User: The target is the Adf-1-like transcription factor of Dermacentor andersoni, possibly just one domain: MTPKVSAAMLIDAVKSHPVLYDKTHHLYKDTYHKNEIWAKIAEELGVSSALCQKKFKNLKDTFTKTKNQIRDSMKSGAGAHDVPLVKWKHFEAMTGIMEAVYQEPILCSNLEFGSFDG

The starting nanobody is: QVQLQESGGGLVQPGGSLRLSCAASGDIVEFLFSGWYRQAPGHQRELVAVKLSEKISDYTESVKGRFTISRDNARKMVYLQMNSLKPEDTAVYYCNAFVGPDGVTEGLLYKYWGQGTQVTVSS

The two are predicted to dock like this:
């Protein structure tokens, strides 16, 4: 029986512990403290801390990929319907975390409002 | 079949305000990512504002602090509140949206465009 990490439960658990992702948190550089939190999360989810951390990294990577796909779809010009956008169910839940990870709103540096050809 | 219809455009004096509305109609189940574009005569259409989630909005630099995009998924509406209007804001404003099935947490979203509404800011 292979343990499975629930993305929704992991996201909620990580949100409860900003020290894991918020670089402005006063204990952000305290690796011992962060590892104890990861161990607590892992116990709550019934899996290893390594699996939790790997899954969270994958969630961050998926958010960035999804954000870029949305950006590209919004820039593609009027009337173009070549490629449907794939909705990712965790995008909303991850937005708060990722704003703290980037240390800025998702808006300016991660979504380009460059010139676009109409 | 989905249709988007803009409304709320008109003639205003500089410094005035307008609220544009974008209503989705047809066989609509979920109204998600959306944006507003504008096109002045002789210019290319430009992106003005996007709404990516309940918390994430972004704006082209020339309208930051003056324009606010919002949406109401229950009513299938997207809005653009335009304050402190300037003559350079004069354009036809278009909404777009990605629309998909209700209750779907993952799936395909299709892009739709409205017909446009004229905004004229005259000195």
């Amino acid at each position: 029986m292979t343990p499975k990490v629930s993305a929704a439960m992991l996201i909620d658990a990580v949100k409860s512990h900003p020290v894991l992702y918020d670089k402005t948190h006063h204990l952000y550089k305290d690796t011992y403290h962060k590892n104890e939190i990861w161990a607590k999360i892992a116990e709550e989810l019934g899996v290893s801390s390594a699996l939790c951390q790997k899954k969270f990294k994958n969630l961050k990577d998926t958010f960035t990929k999804t954000k870029n796909q949305i950006r590209d779809s919004m820039k593609s010009g009027a009337g173009a319907h070549d490629v449907p956008l794939v909705k990712w169910k965790h995008f909303e839940a991850m937005t708060g975390i990722m704003e703290a990870v980037y240390q800025e709103p998702i808006l300016c540096s991660n979504l380009e409002f460059g010139s676009f050809d109409g | 079949q989905v249709q988007l219809q803009e409304s709320g455009g008109g003639l205003v004096q500089p410094g005035g305000s307008l609220r544009l509305s974008c209503a989705a109609s047809g066989d609509i189940v979920e109204f998600l990512f959306s944006g507003w574009y504008r096109q002045a005569p002789g210019h290319q259409r430009e992106l003005v504002a996007v709404k990516l989630s309940e918390k994430i909005s972004d704006y082209t630099e020339s309208v930051k602090g003056r324009f606010t995009i919002s949406r109401d998924n229950a009513r299938k509406m997207v809005y653009l509140q335009m304050n402190s209007l300037k003559p350079e804001d004069t354009a036809v404003y278009y909404c777009n949206a990605f629309v998909g099935p209700d209750g779907v947490t993952e799936g395909l979203l299709y892009k739709y465009w409205g017909q446009g509404t004229q905004v004229t800011v005259s000195s």

Where do they meet?

Model: With each chain numbered sequentially, the nanobody covers the target's helical Ile70, Met74 and Phe91, while CDR3 pairs backbone to backbone with the target loop at Leu85, Lys87 and Lys89. Structures and binding outcomes here are all computed predictions, not measurements.

User: What does V50F/F98N do? Binder Val50 touches target Met74 and Phe113, and binder Phe98 touches target Ser73 and Leu85.

Model: Predicted binding is reduced, and the mutant has no reliable pose. Crowding at 50 or lost hydrophobic contact at 98 could be responsible.

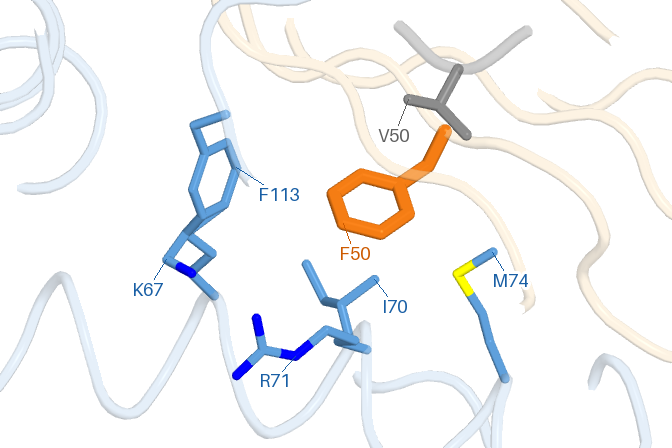
V50F near target Ile70, Met74 and Phe113, with the old side chain gray, the new orange and target residues blue. Each close-up shows one of several predicted models, with close polar atoms joined by dashes; the text follows the consensus of the predictions, so the two can differ.

User: And G35N/L52I? In CDR1, Gly35 grazes target Met74; in CDR2, Leu52 brushes target Ile70, Phe91, Glu92 and Leu111.

Model: The modelled interaction gets weaker, with no dependable placement. Either added bulk at 35 or altered branching at 52 might fit poorly.

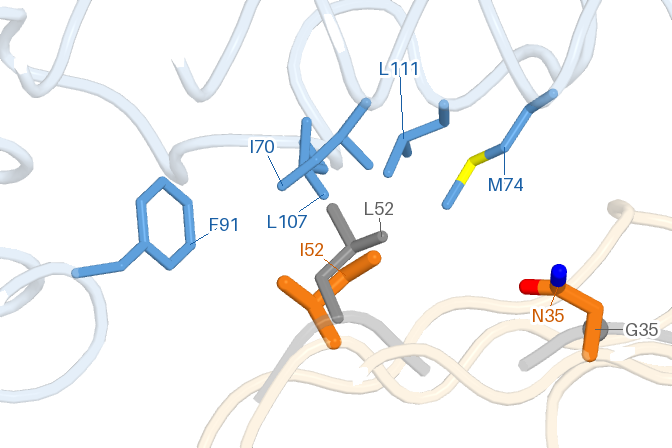
G35N/L52I beside target Ile70, Met74 and Phe91.

User: What about D58N/L108A? Binder Asp58 lies against target Leu107 and Phe113, and binder Leu108 against target Pro84.

Model: The pair is expected to reduce affinity. The pose is uncertain, and removing a charge cannot be separated from trimming a hydrophobic side chain.

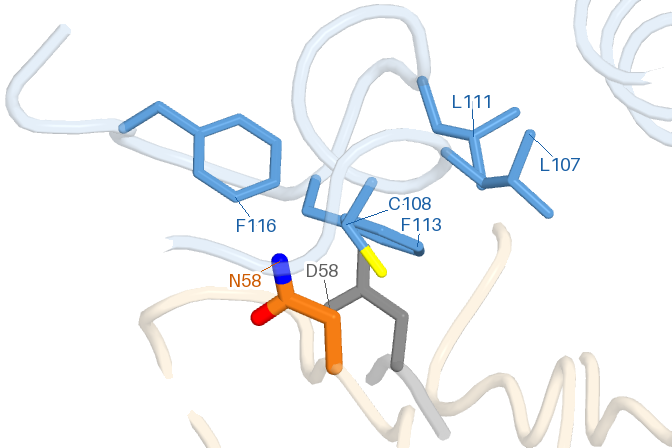
D58N near target Leu107, Phe113 and Phe116.

User: How does L52Y/N96I fare? Leu52 has only those light contacts, and CDR3's Asn96 just reaches target Met74.

Model: Predicted affinity increases greatly, making this mutant the parent. Tyr52 lies against target Lys67, Ile70 and Arg71, and Ile96 against Met74 and Gly77. The pose shifts: binder Leu47 gains target Met74 and Lys75, and binder Lys55 gains Glu99, while binder Tyr37 loses its hydrogen bond to Met74. Both substitutions plausibly fill loosely occupied space, though neither earns sole credit.

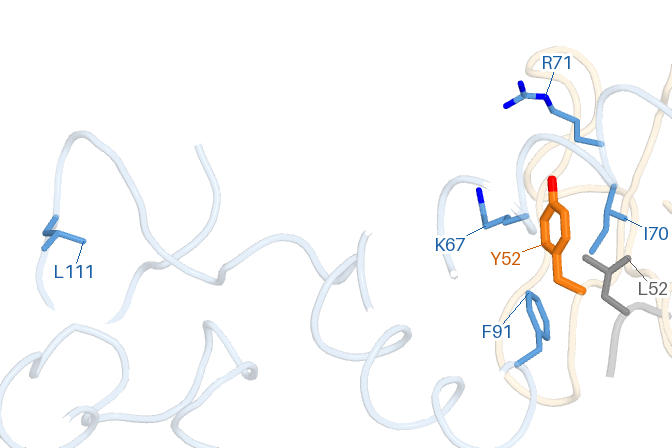
L52Y among target Lys67, Ile70, Arg71 and Phe91.

User: What happens with S53G? Binder Ser53 now rests on target Thr95.

Model: The modelled interaction gets much weaker, and no clear pose emerges. Glycine removes the side chain and may loosen CDR2.

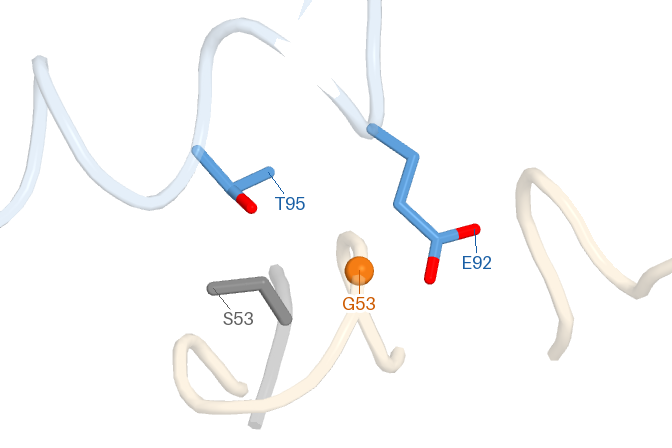
S53G beside target Glu92 and Thr95.

User: And Y52K, replacing the ring against target Lys67, Ile70 and Arg71?

Model: It is predicted to be very harmful, leaving the placement unresolved. Lysine probably suffers from lacking a flat face and bringing positive charge to basic neighbours.

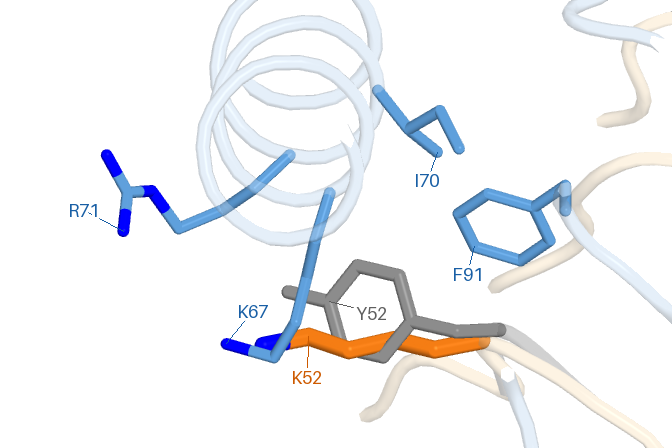
Y52K, laid onto the parent's pose, with target Lys67, Ile70 and Arg71.

User: What of F33I? CDR1's Phe33 contacts target Ile70, Leu85 and Phe91.

Model: Predicted affinity decreases. Ile33 reaches only Ile70, and binder Thr105 loses a backbone hydrogen bond to target Lys87. Isoleucine seems too short to span this hydrophobic cluster.

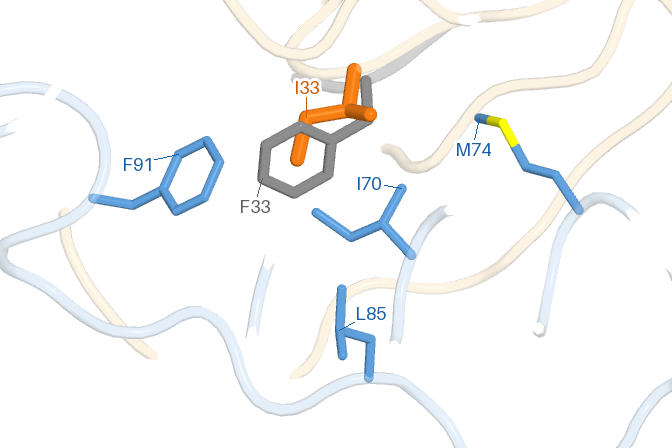
F33I with target Ile70, Leu85 and Phe91.

User: How about Y52S, at the same contact with target Lys67, Ile70 and Arg71?

Model: Predicted binding is sharply reduced, without a trustworthy pose. A hydroxyl on so short a side chain apparently cannot stand in for tyrosine.

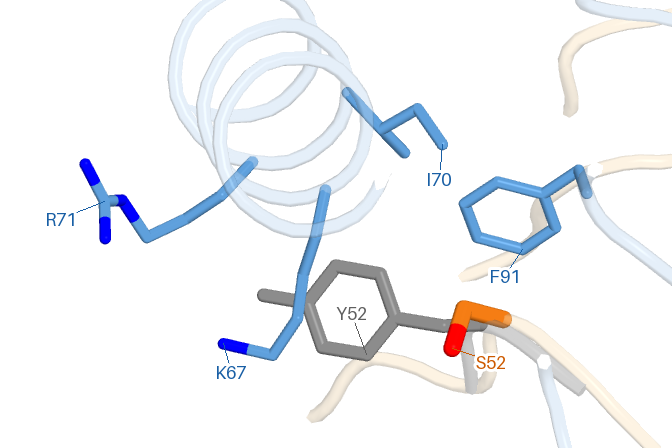
Y52S, overlaid on the parent's pose, near target Lys67, Ile70 and Arg71.

User: What does I56W/G107D do? Binder Ile56 touches target Phe63, Lys67, Met98, Glu99 and Tyr102; binder Gly107 pairs with target Lys87's backbone.

Model: This is expected to reduce affinity greatly. Trp56 keeps those contacts and adds target Phe116, while Asp107 keeps the pairing and leans on Lys87. However, binder Lys55, Thr105 and Glu106 lose their links to target Glu99, Lys87 and Lys89, respectively. Either larger side chain may displace its neighbours.

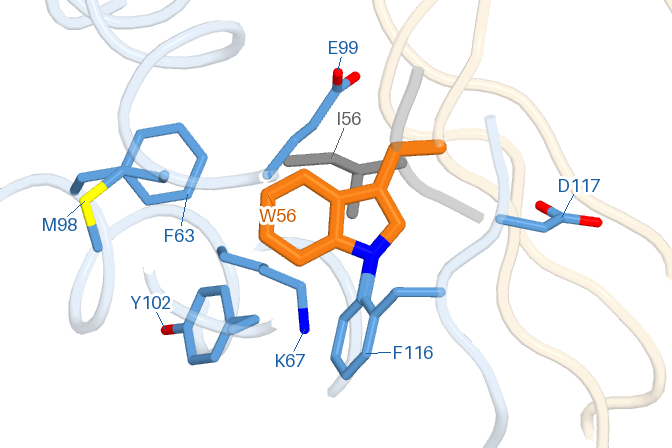
I56W among target Phe63, Met98, Tyr102 and Phe116.

User: And Y52H, facing target Lys67, Ile70 and Arg71?

Model: The modelled interaction weakens greatly, and the binder's position is unclear. Histidine's smaller, more polar ring probably cannot cover the same surface.

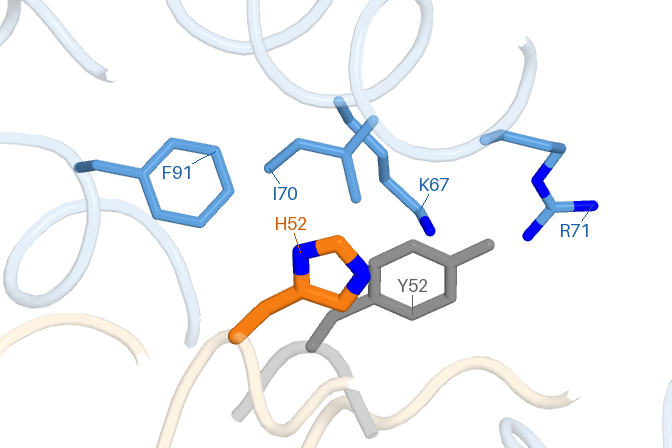
Y52H near target Lys67, Ile70 and Arg71.

User: What about Y110M? CDR3's Tyr110 sits against target Pro84.

Model: Predicted binding is essentially unchanged, and the parent stays. Met110 makes no consistent target contact; binder Phe33 also loses target Leu85, and binder Leu108 loses Pro84. The ring's contact appears dispensable.

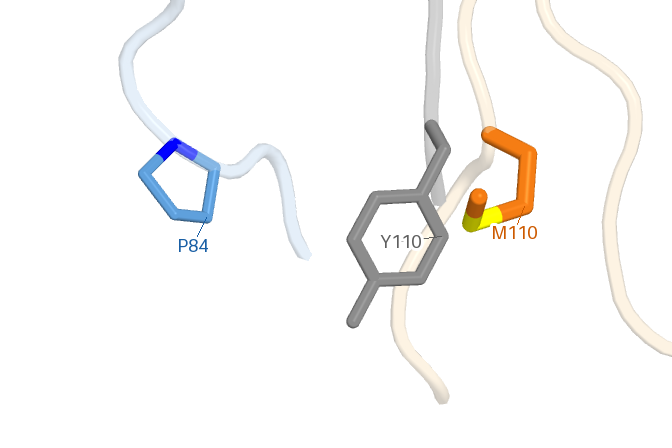
Y110M beside target Pro84.

User: How does K55E fare? CDR2's Lys55 touches target Thr95 and Glu99.

Model: Predicted binding is improved, so this mutant becomes the parent. Glu55 hydrogen-bonds to Thr95 and contacts Gly96 and Glu99. The new bond may explain the gain, which charge alone would not suggest beside acidic Glu99.

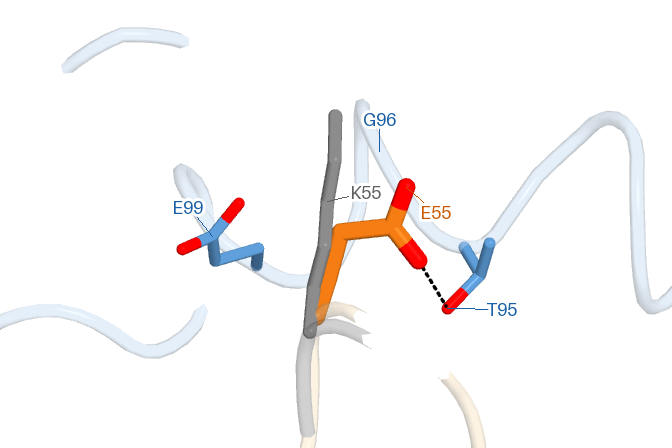
K55E with target Thr95, Gly96 and Glu99.

User: And Y52F? In this parent, Tyr52 touches target Lys67, Ile70, Arg71 and Phe91.

Model: Predicted affinity decreases steeply. Phe52 keeps the same partners, and only binder Glu55's contact with target Gly96 disappears. The hydroxyl seems important, but the contacts don't explain why.

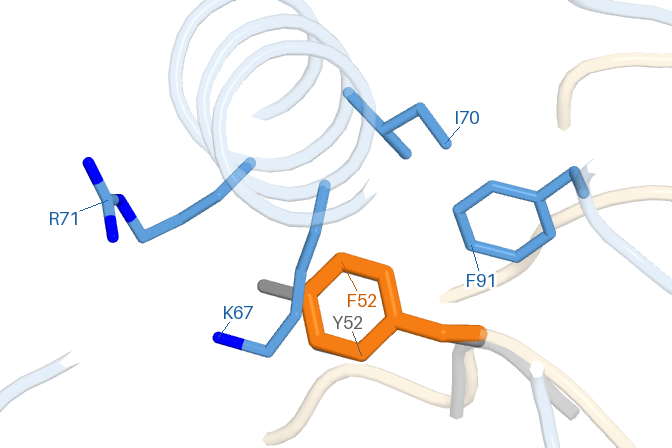
Y52F among target Lys67, Ile70, Arg71 and Phe91.

User: What does G35N do alone, where binder Gly35 grazes target Met74?

Model: It is predicted to be very harmful, with no settled pose. There may be little room for a side chain here, which also fits G35N/L52I.

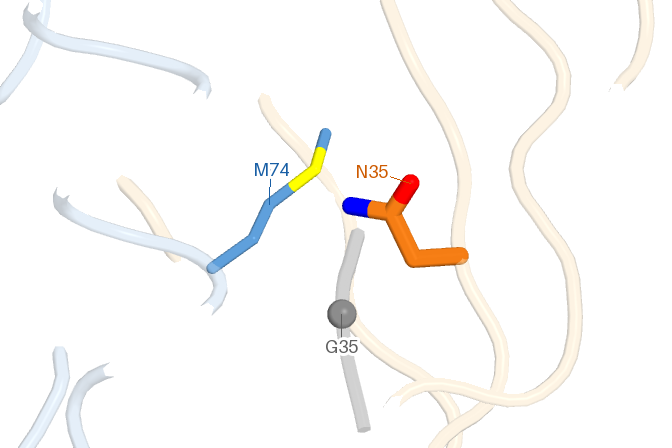
G35N beside target Met74.

User: How about Y52A, against target Lys67, Ile70, Arg71 and Phe91?

Model: The modelled interaction gets far weaker, and the placement is doubtful. A methyl group presumably leaves tyrosine's space empty.

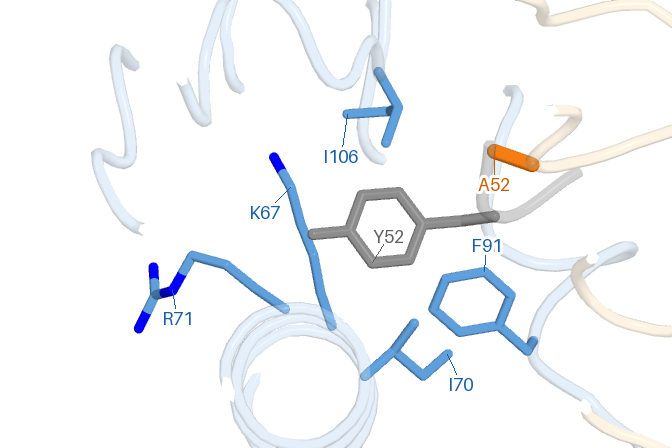
Y52A near target Lys67, Ile70, Arg71 and Phe91.

User: And S53R/T105G? Binder Ser53 hydrogen-bonds to target Thr95, and binder Thr105 has a backbone hydrogen bond to target Lys87.

Model: Predicted binding is greatly reduced. In a shifted pose, Arg53 meets target Glu92, and Gly105 only skims Lys87 and Lys89. Binder Tyr52 trades target Lys67 for Leu107, and binder Phe33 loses Leu85. Losing either hydrogen bond could contribute.

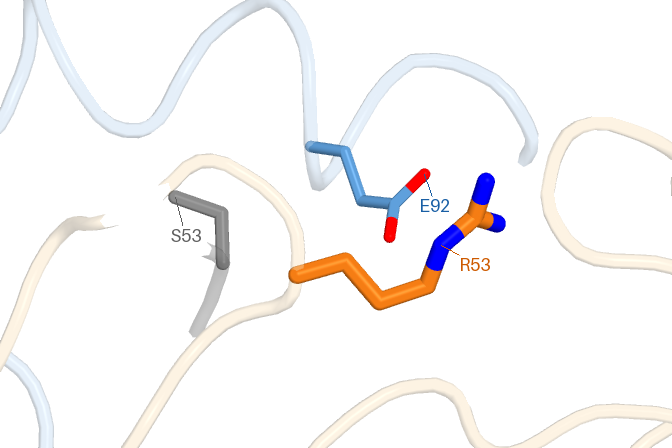
S53R near target Glu92, with the parent laid onto the mutant's pose.

User: Which design comes out best?

Model: L52Y/K55E/N96I, whose predicted binding is far stronger than the starting nanobody's, with a moderately confident interface: QVQLQESGGGLVQPGGSLRLSCAASGDIVEFLFSGWYRQAPGHQRELVAVKYSEEISDYTESVKGRFTISRDNARKMVYLQMNSLKPEDTAVYYCIAFVGPDGVTEGLLYKYWGQGTQVTVSS

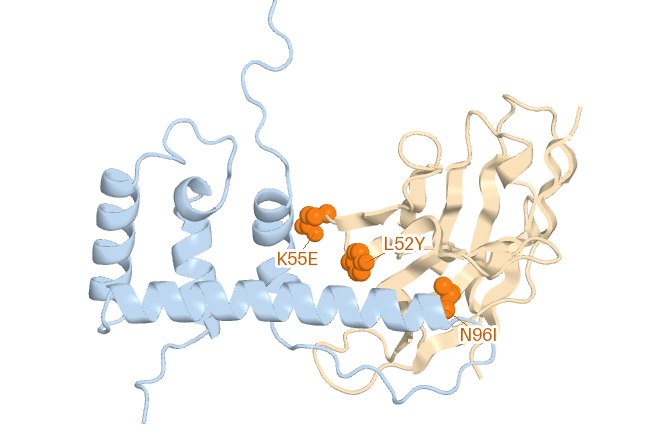
The final complex, target pale blue and binder pale orange, with changed side chains as orange spheres.

User: So what does this target want?

Model: The predictions favor tyrosine at binder position 52, against target Lys67, Ile70, Arg71 and Phe91; even phenylalanine falls far short. They favor Phe33's ring across target Ile70, Leu85 and Phe91, and Ser53 and Glu55 as hydrogen-bonding partners for target Thr95. Hydrophobic Ile96 by target Met74 belongs to the best design, though its separate contribution is unknown.

The models also suggest preserving CDR3's backbone bonds to target Leu85 and Lys87, while binder position 110 tolerates methionine. They disfavor asparagine at 35, glycine at 53, and smaller or positively charged replacements at 52. Extra bulk at 50, 56 or 107 is suspect, but appears only in paired substitutions.